User: What surface does this binder cover on its target, a bacterial PTS EIIA type-2 domain-containing protein?

Target: MSMDLAKLLGEKRIISEMRSSSNQEAIKELINHLCENNFLPLEKKSETIRDLIKREDKTTTGIGSGVAIPHVNSDAVDSTLMIFGRSLEGIDFESIDNNPVNFVVLFLIPKCNDNKHLQTLATIARFFTKGDIRERLLNATSNTDILKVIETHNN

Starting binder: SKEEARKESLRRIRRTLKSQGLSEERIESLLEESKKDVNEFAAEVDSEDEIRLFAQAIIQYAKSL

Structure prediction before any mutation:
């Protein structure tokens, strides 16, 4: 069964204009946002950031075409927790194609649900492969507009 | 034909995975594990960029294990 990105994201798990310029800054910005909005317990903040940076340092999650997918298995969640960030200026993720990243999809996967890790990655990649998705996301003017783009291409 | 296009998309995905150093056995295991998503993608793909992004998602998973 295909994963529903629109249900994994809500307006409060979207940053329409990220302030970060590097992969480590972006991870911190996104996790801090989750904590500030009570999606991730504050006591799990430092460990979660450390684990994500360690995974990112192992090999970049900047998979090209302006997309990065920082991710890690975490005991801080009982179900997949996802947050989307957009940067119009671009973030240096050391991407495999040497391009800046405009779209960061960060997610935490419960350790007890390993088989959804690959499905999550594939779902994100398929979403960004559809026609004009990246252009429509760049032209969005609000979190509501971003979520609308995701909802209309959620098949 | 659509079947030939699907087979070509699959060949390109395999080629990308092999270029990243994965063995033929590992590639087949990963593609079988994701068989449903792979088949749906191969039937719908429109561009080379789409093939590359999808292959990278599989590589990200493989490198996380």
């Amino acid at each position: 069964m295909s994963m529903d990105l629109a249900k994994l994201l809500g307006e409060k798990r979207i940053i329409s204009e990220m302030r970060s310029s590097s992969n480590q800054e972006a991870i911190k910005e996104l996790i801090n946002h989750l904590c500030e909005n009570n999606f991730l317990p504050l006591e799990k903040k430092s460990e979660t950031i450390r684990d994500l940076i360690k995974r990112e340092d192992k090999t970049t999650t900047g998979i090209g075409s302006g997309v990065a997918i920082p991710h890690v298995n975490s005991d801080a969640v009982d179900s997949t927790l996802m947050i989307f960030g957009r940067s119009l200026e671009g973030i240096d993720f050391e991407s495999i194609d040497n391009n800046p990243v405009n779209f960061v999809v960060l997610f935490l996967i419960p350790k007890c649900n390993d088989n959804k890790h690959l499905q999550t990655l594939a779902t994100i990649a398929r979403f960004f492969t559809k026609g004009d998705i990246r252009e429509r996301l760049l032209n969005a003017t609000s979190n509501t507009d971003i979520l609308k783009v995701i909802e209309t291409h959620n098949n | 034909s659509k079947e030939e296009a699907r087979k070509e998309s699959l060949r390109r995905i395999r080629r990308t995975l092999k270029s990243q150093g994965l063995s033929e056995e590992r590639i087949e295991s990963l593609l079988e594990e994701s068989k449903k998503d792979v088949n749906e993608f191969a039937a719908e793909v429109d561009s080379e960029d789409e093939i590359r992004l999808f292959a990278q998602a599989i590589i990200q998973y493989a490198k996380s294990l």

Reply: The binder's second and third helices cover a helical face of the target, around Leu118, Ala122 and Arg126, and neighbouring loops bearing Thr60 and Ile63. Every structure here, and every verdict on binding, is computed rather than measured.

User: Binder Asp37 just grazes target Ser2 and Gln119. Would Asp37 to Glu strengthen the grip?

Reply: No, predicted binding stays roughly where it was. Glu37 reaches target Gln119 and Ala122, but binder Ser64 loses its hydrogen bonds, perhaps cancelling any gain. The starting binder stays.

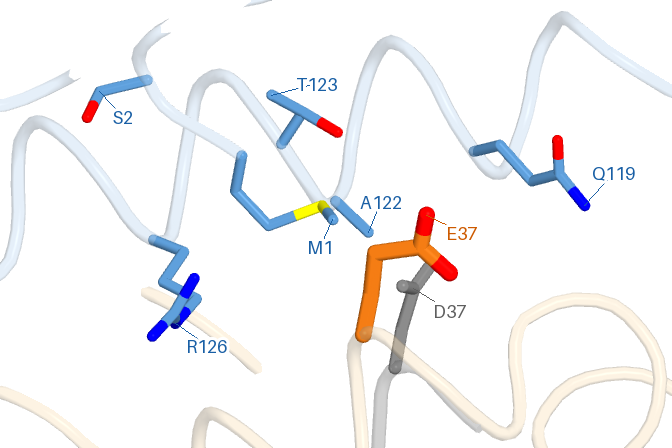
Asp37 to Glu near target Gln119 and Ala122, with the old side chain gray, the new orange and target residues blue. Here and below, any dashes link polar atoms that lie close in one sampled model; the text goes by what most predictions agree on, which may be fewer bonds.

User: Binder Glu40 forms a salt bridge with target Arg126, Phe54 lies against target Ala122 and Arg126, and Gln56 against target Ile63 and Ile96. What happens with Glu40 to Gln, Phe54 to Tyr and Gln56 to Met?

Reply: Predicted affinity holds steady, so none is kept. Tyr54 and Met56 retain the same partners. Neutral Gln40 loses the salt bridge, which seems dispensable here.

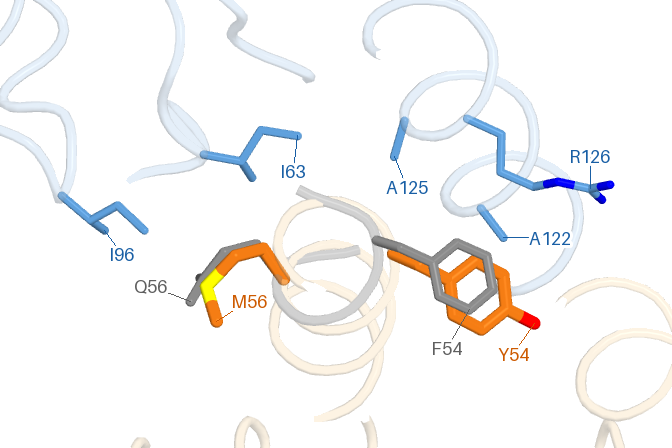
Phe54 to Tyr and Gln56 to Met near target Ile63, Ile96, Ala122 and Arg126.

User: Binder Arg14 and Leu31 have no lasting target contact. Which way does affinity move with Arg14 to Lys and Leu31 to Phe, plus Asp37 to Glu again?

Reply: Nowhere much, in the prediction, and the edits are dropped. Glu37 touches target Gln119, while Lys14 and Phe31 stay off the interface, probably explaining their lack of effect.

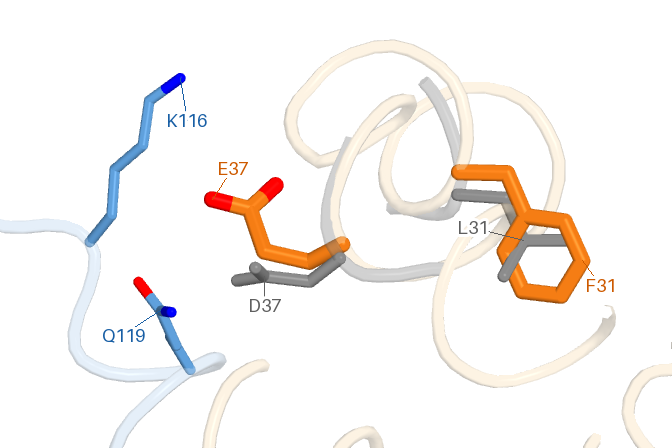
Asp37 to Glu and Leu31 to Phe near target Lys116 and Gln119, with the old binder laid onto the new pose.

User: Binder Leu30 brushes target Leu118, Phe41 rests on target Arg126, and Gln56 on target Ile63 and Ile96. How do Leu30 to Val, Phe41 to Asn and Gln56 to Met look?

Reply: Poor; predicted binding deteriorates, with no reliable placement of the binder. Met56 was tolerated earlier, so suspicion falls on the other edits, both of which remove nonpolar surface.

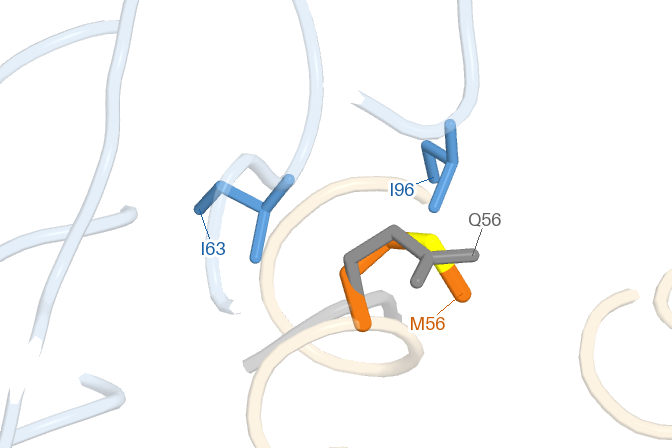
Gln56 to Met beside target Ile63 and Ile96.

User: Binder Gln60 hydrogen-bonds to the target's Arg55 and Thr60 backbone, and touches its Thr61, Ile63, Ile69 and Leu121. Does Gln60 to Phe hurt?

Reply: Yes, it hurts predicted binding and leaves the pose uncertain. A phenyl ring cannot replace those hydrogen bonds and may crowd the loop.

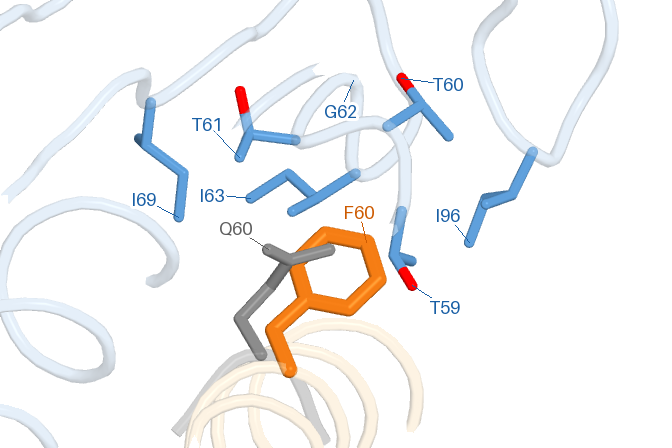
Gln60 to Phe near target Thr60, Thr61, Ile63 and Ile69.

User: Binder Glu44 skims target Arg126, Phe54 covers target Ala122 and Arg126, and Gln60 bonds to target Arg55 and Thr60. Would I regret ordering Glu44 to Gln, Phe54 to Val and Gln60 to Tyr?

Reply: Probably; predicted binding gets much worse, and no trustworthy pose emerges. Another ring at 60 and a smaller side chain at 54 are plausible causes, but this step cannot separate them.

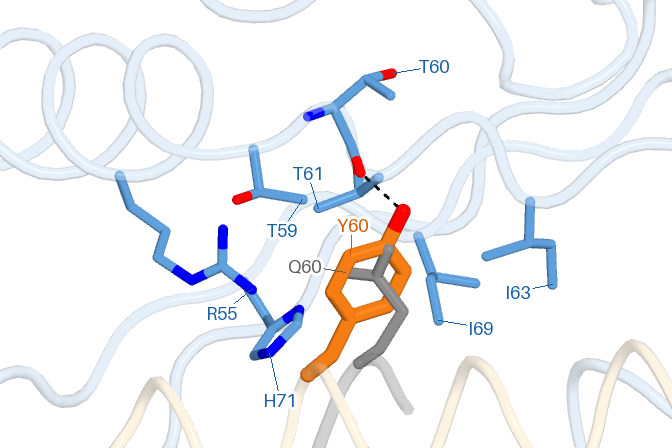
Gln60 to Tyr near target Arg55, Thr60 and His71.

User: Binder Glu33 has no steady partner, Leu53 nestles against target Ile63, Ser65 and Thr129, and Tyr61 against target His117 and Leu118. Would Glu33 to Asp, Leu53 to Glu and Tyr61 to Phe strengthen the grip?

Reply: No, the predicted grip weakens sharply and the placement becomes unreliable. Burying a charge beside target Ile63 is a likely cost, though Glu53 is not tested alone.

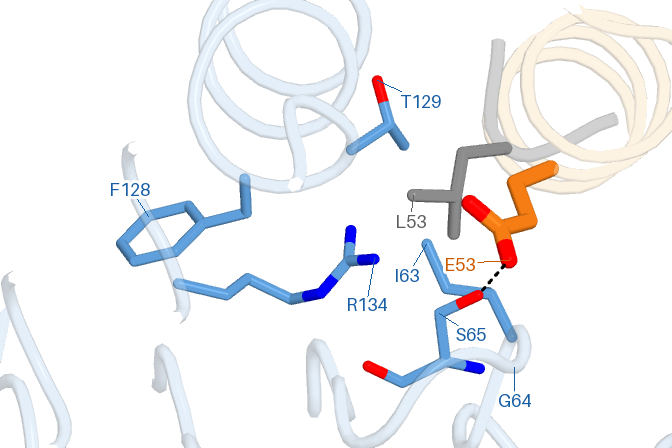
Leu53 to Glu near target Ile63, Ser65 and Thr129.

User: Binder Lys63 leans on target Thr59. What happens to affinity with Lys63 to Asp?

Reply: Computed affinity holds steady. The backbone of Asp63 hydrogen-bonds to target Lys58, while binder Glu40 loses its salt bridge. Charge at 63 seems to matter little, and the starting binder remains the best design so far.

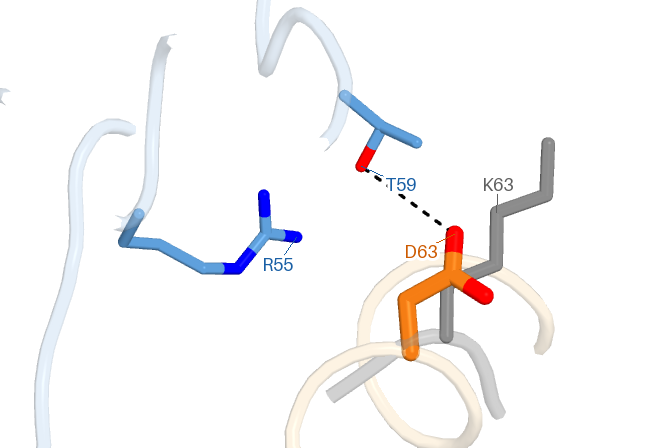
Lys63 to Asp near target Arg55 and Thr59.

User: Back at binder Gln60, with its bonds to target Arg55 and Thr60, which direction does affinity move with Gln60 to Trp?

Reply: Downward, by prediction, with no dependable pose. As with Phe, a bulky ring probably fits poorly where an amide made hydrogen bonds.

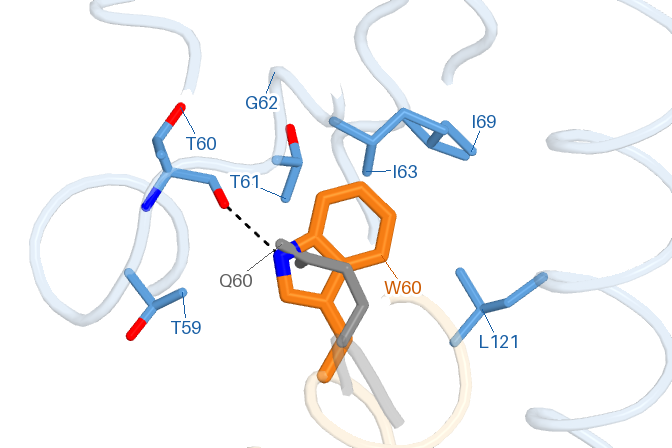
Gln60 to Trp near target Thr60, Ile63 and Leu121.

User: Binder Phe54 sits over target Ala122 and Arg126. How does Phe54 to Asp look?

Reply: Very poor; predicted binding deteriorates greatly, and the binder has no convincing position. Asp might seem a good partner for arginine, but this patch apparently needs a broad nonpolar cover, which Phe and Tyr both supply.

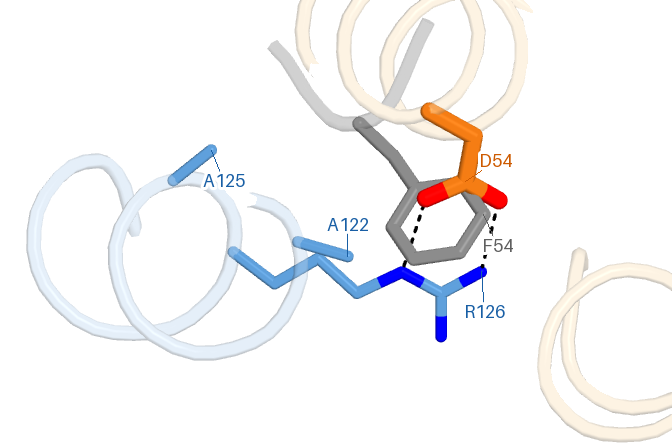
Phe54 to Asp beside target Ala122, Ala125 and Arg126.

User: Binder Glu50 touches target Thr129. Does Glu50 to Asn hurt?

Reply: No, it helps predicted binding greatly, giving the best design so far. Asn50 keeps that contact and hydrogen-bonds to the backbone of target Thr129, so a shorter polar side chain probably fits this helix end better. Binder Asp37 also gains a hydrogen bond to target Thr123.

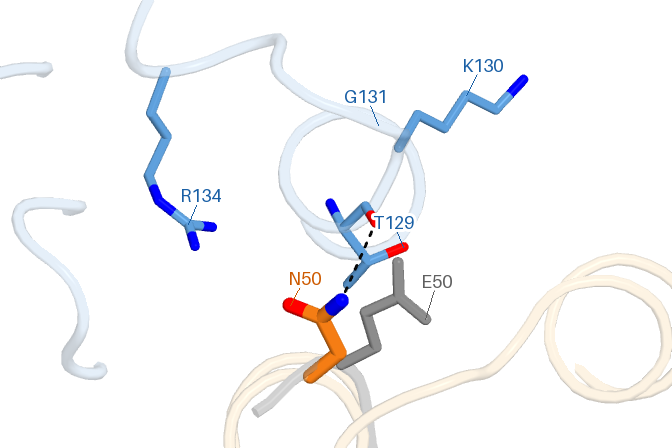
Glu50 to Asn near target Thr129, Lys130 and Gly131.

User: Binder Asp37 now touches target Ala122, bonds to target Thr123 and forms a salt bridge with target Arg126. Would I regret Asp37 to Phe?

Reply: Probably; predicted binding gets far worse, so Asp37 stays. Phe37 touches only target Gln119, which in this setting seems a poor exchange for the polar bonds.

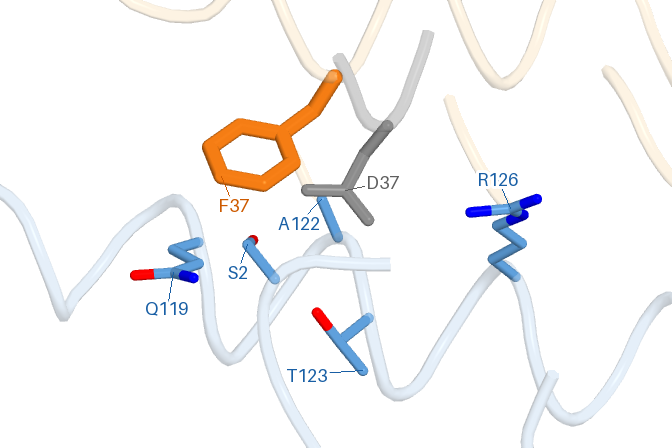
Asp37 to Phe near target Gln119, Ala122, Thr123 and Arg126.

User: Binder Glu33 now rests against target Leu118. Would Glu33 to Leu strengthen the grip?

Reply: No, it weakens the modelled grip and is dropped. Leu33 still meets target Leu118 but finds no new partner, and binder Asp37 loses its bond to target Thr123, which may explain the decline.

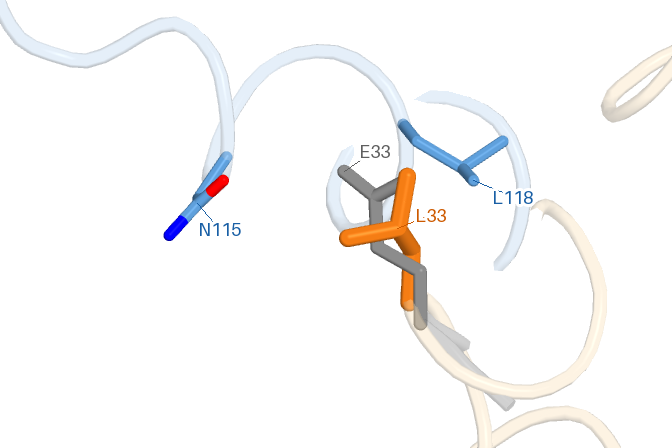
Glu33 to Leu beside target Asn115 and Leu118.

User: Binder Glu33 touches target Leu118, Asp37 bonds to target Thr123 and Arg126, and Gln60 to target Arg55 and Thr60. What happens with Glu33 to Leu, Asp37 to Phe and Gln60 to Asn together?

Reply: Predicted affinity rises, and all three enter the best design so far. Leu33 meets target Asp114, Asn115 and Leu118, and Phe37 meets target Leu118 and Gln119. Asn60 keeps the hydrogen bonds and adds one from its backbone to target Arg55, while binder Arg26 gains a salt bridge with target Asp114.

Leu33 and Phe37 each did harm alone. Perhaps they cooperate around target Leu118, or the shorter Asn60 lets the helices settle differently; no single edit can take the credit.

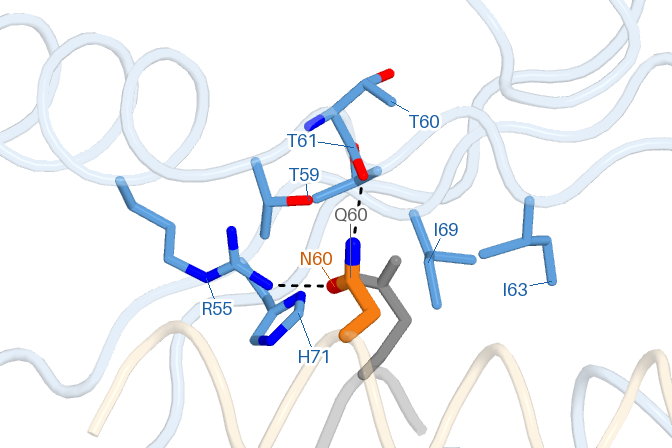
Gln60 to Asn near target Arg55, Thr60 and Thr61.

User: Binder Asn50 lies against target Thr129. Which way does affinity move with Asn50 to Asp?

Reply: Upward, in the prediction, so Asp50 is carried forward. It touches target Lys130 and hydrogen-bonds to the backbone of target Gly131. Negative charge may suit the nearby lysine, and since Glu was charged too, short reach seems important.

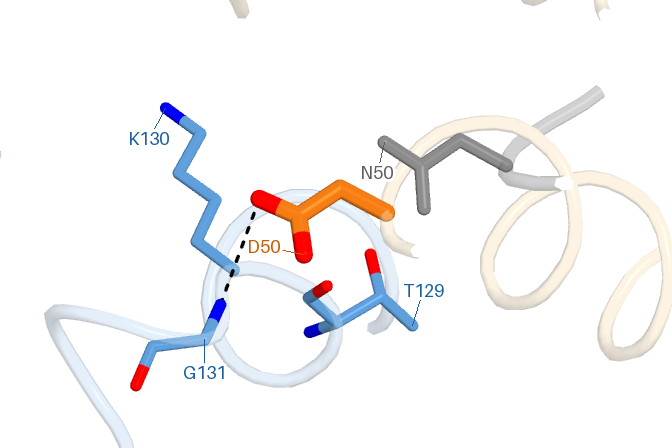
Asn50 to Asp near target Thr129, Lys130 and Gly131.

User: Binder Ser64 touches target Arg55, and its backbone bonds to target Lys58. How does Ser64 to Asn look?

Reply: Unremarkable, with predicted binding about unchanged, so Ser64 stays. Asn64 touches and bonds to the same partners, suggesting either small polar residue serves.

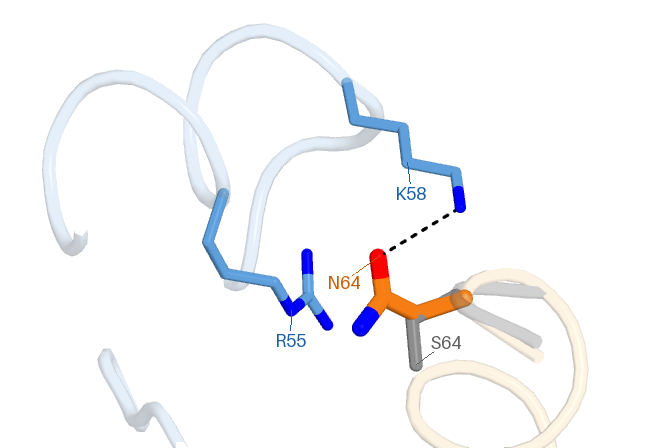
Ser64 to Asn beside target Arg55 and Lys58.

User: Binder Leu30 touches target Asp114 and Leu118, Phe37 covers target Leu118, Gln119 and Ala122, and Ser64 meets target Arg55 and Lys58. Do Leu30 to Arg, Phe37 to Tyr and Ser64 to Lys hurt?

Reply: Yes, they hurt predicted binding and are dropped. Tyr37 keeps its partners, and Arg30 forms a salt bridge with target Asp114 but leaves target Leu118. Lys64 loses steady contact, possibly repelled by its positive neighbours. Either loss could contribute.

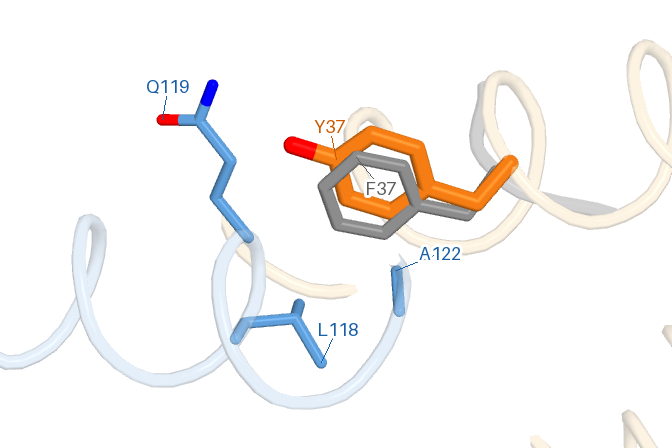
Phe37 to Tyr over target Leu118, Gln119 and Ala122.

User: Binder Leu30 and Phe37 both touch target Leu118, and Phe54 spans target Ala122, Ala125 and Arg126. Would I regret Leu30 to Tyr, Phe37 to Trp and Phe54 to Leu?

Reply: Probably; predicted binding gets much worse, and none is kept. Tyr30 and Trp37 retain their contacts, with Trp37 adding a hydrogen bond to target Asn115. Leu54 no longer reaches target Arg126, and binder Glu44 loses a salt bridge with target Lys130. Losing the ring at 54 may matter, as may crowding by the larger rings.

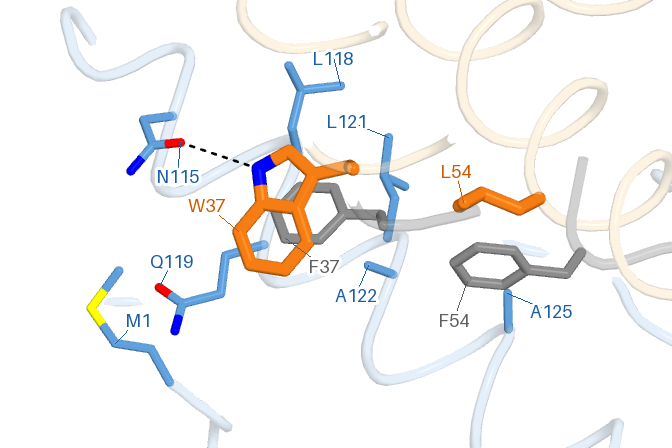
Phe37 to Trp and Phe54 to Leu near target Asn115, Leu118, Ala122 and Ala125.

User: Binder Leu30 touches target Asp114 and Leu118, Glu44 pairs with target Arg126 and Lys130, and Leu53 lies along target Ile63, Gly64, Ser65 and Thr129. Would Leu30 to Trp, Glu44 to Lys and Leu53 to Tyr strengthen the grip?

Reply: No, the predicted grip weakens, so these are dropped. Trp30 hydrogen-bonds to target Asp114, and Tyr53 shifts toward target Ala125 and Phe128. Lys44 trades the salt bridges for a like charge beside target Arg126, a plausible but unisolated cause.

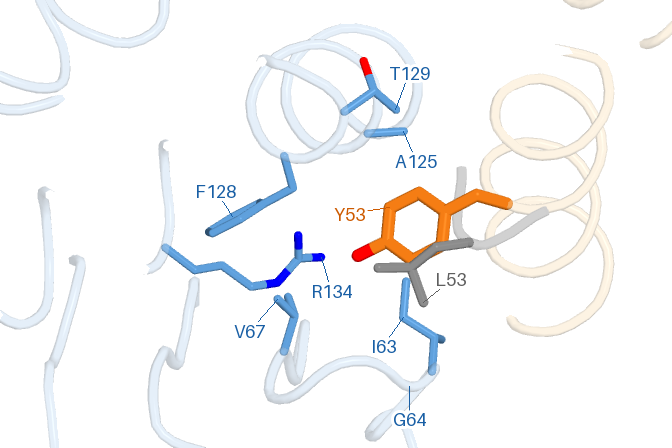
Leu53 to Tyr near target Ile63, Ala125 and Phe128.

User: Which design comes out best overall?

Reply: The one carrying Glu33 to Leu, Asp37 to Phe, Glu50 to Asp and Gln60 to Asn. It has a confidently modelled interface and is predicted to bind far better than the start.

Final binder: SKEEARKESLRRIRRTLKSQGLSEERIESLLELSKKFVNEFAAEVDSEDDIRLFAQAIINYAKSL

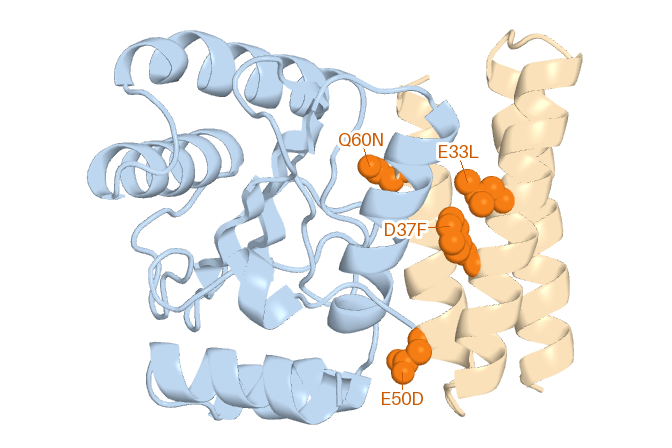
The final complex, with the target pale blue, the binder pale orange and side chains that differ from the start as orange spheres.

User: What does this target want from a binder?

Reply: The predictions favor a nonpolar centre with short polar residues at its edges. Binder Leu30, Leu33, Phe37 and Tyr61 surround target Leu118, although Leu33 and Phe37 help only as a set with Asn60. Position 54 suits an aromatic ring over target Ala122 and Arg126, and Leu53 lies against target Ile63.

At the edges, they favor Asp or Asn at binder position 50 near target Thr129 to Gly131, an amide at 60 for target Arg55 and Thr60, and a small polar residue at 64. Binder Glu44 complements target Arg126 and Lys130, and binder Arg26 pairs with target Asp114.

They argue against rings at binder position 60 and Asp at 54. Less certainly, since these come only in combined edits, they disfavor Glu or Tyr at 53, smaller nonpolar residues at 54, and Lys at 44 or 64, where the target is already positive.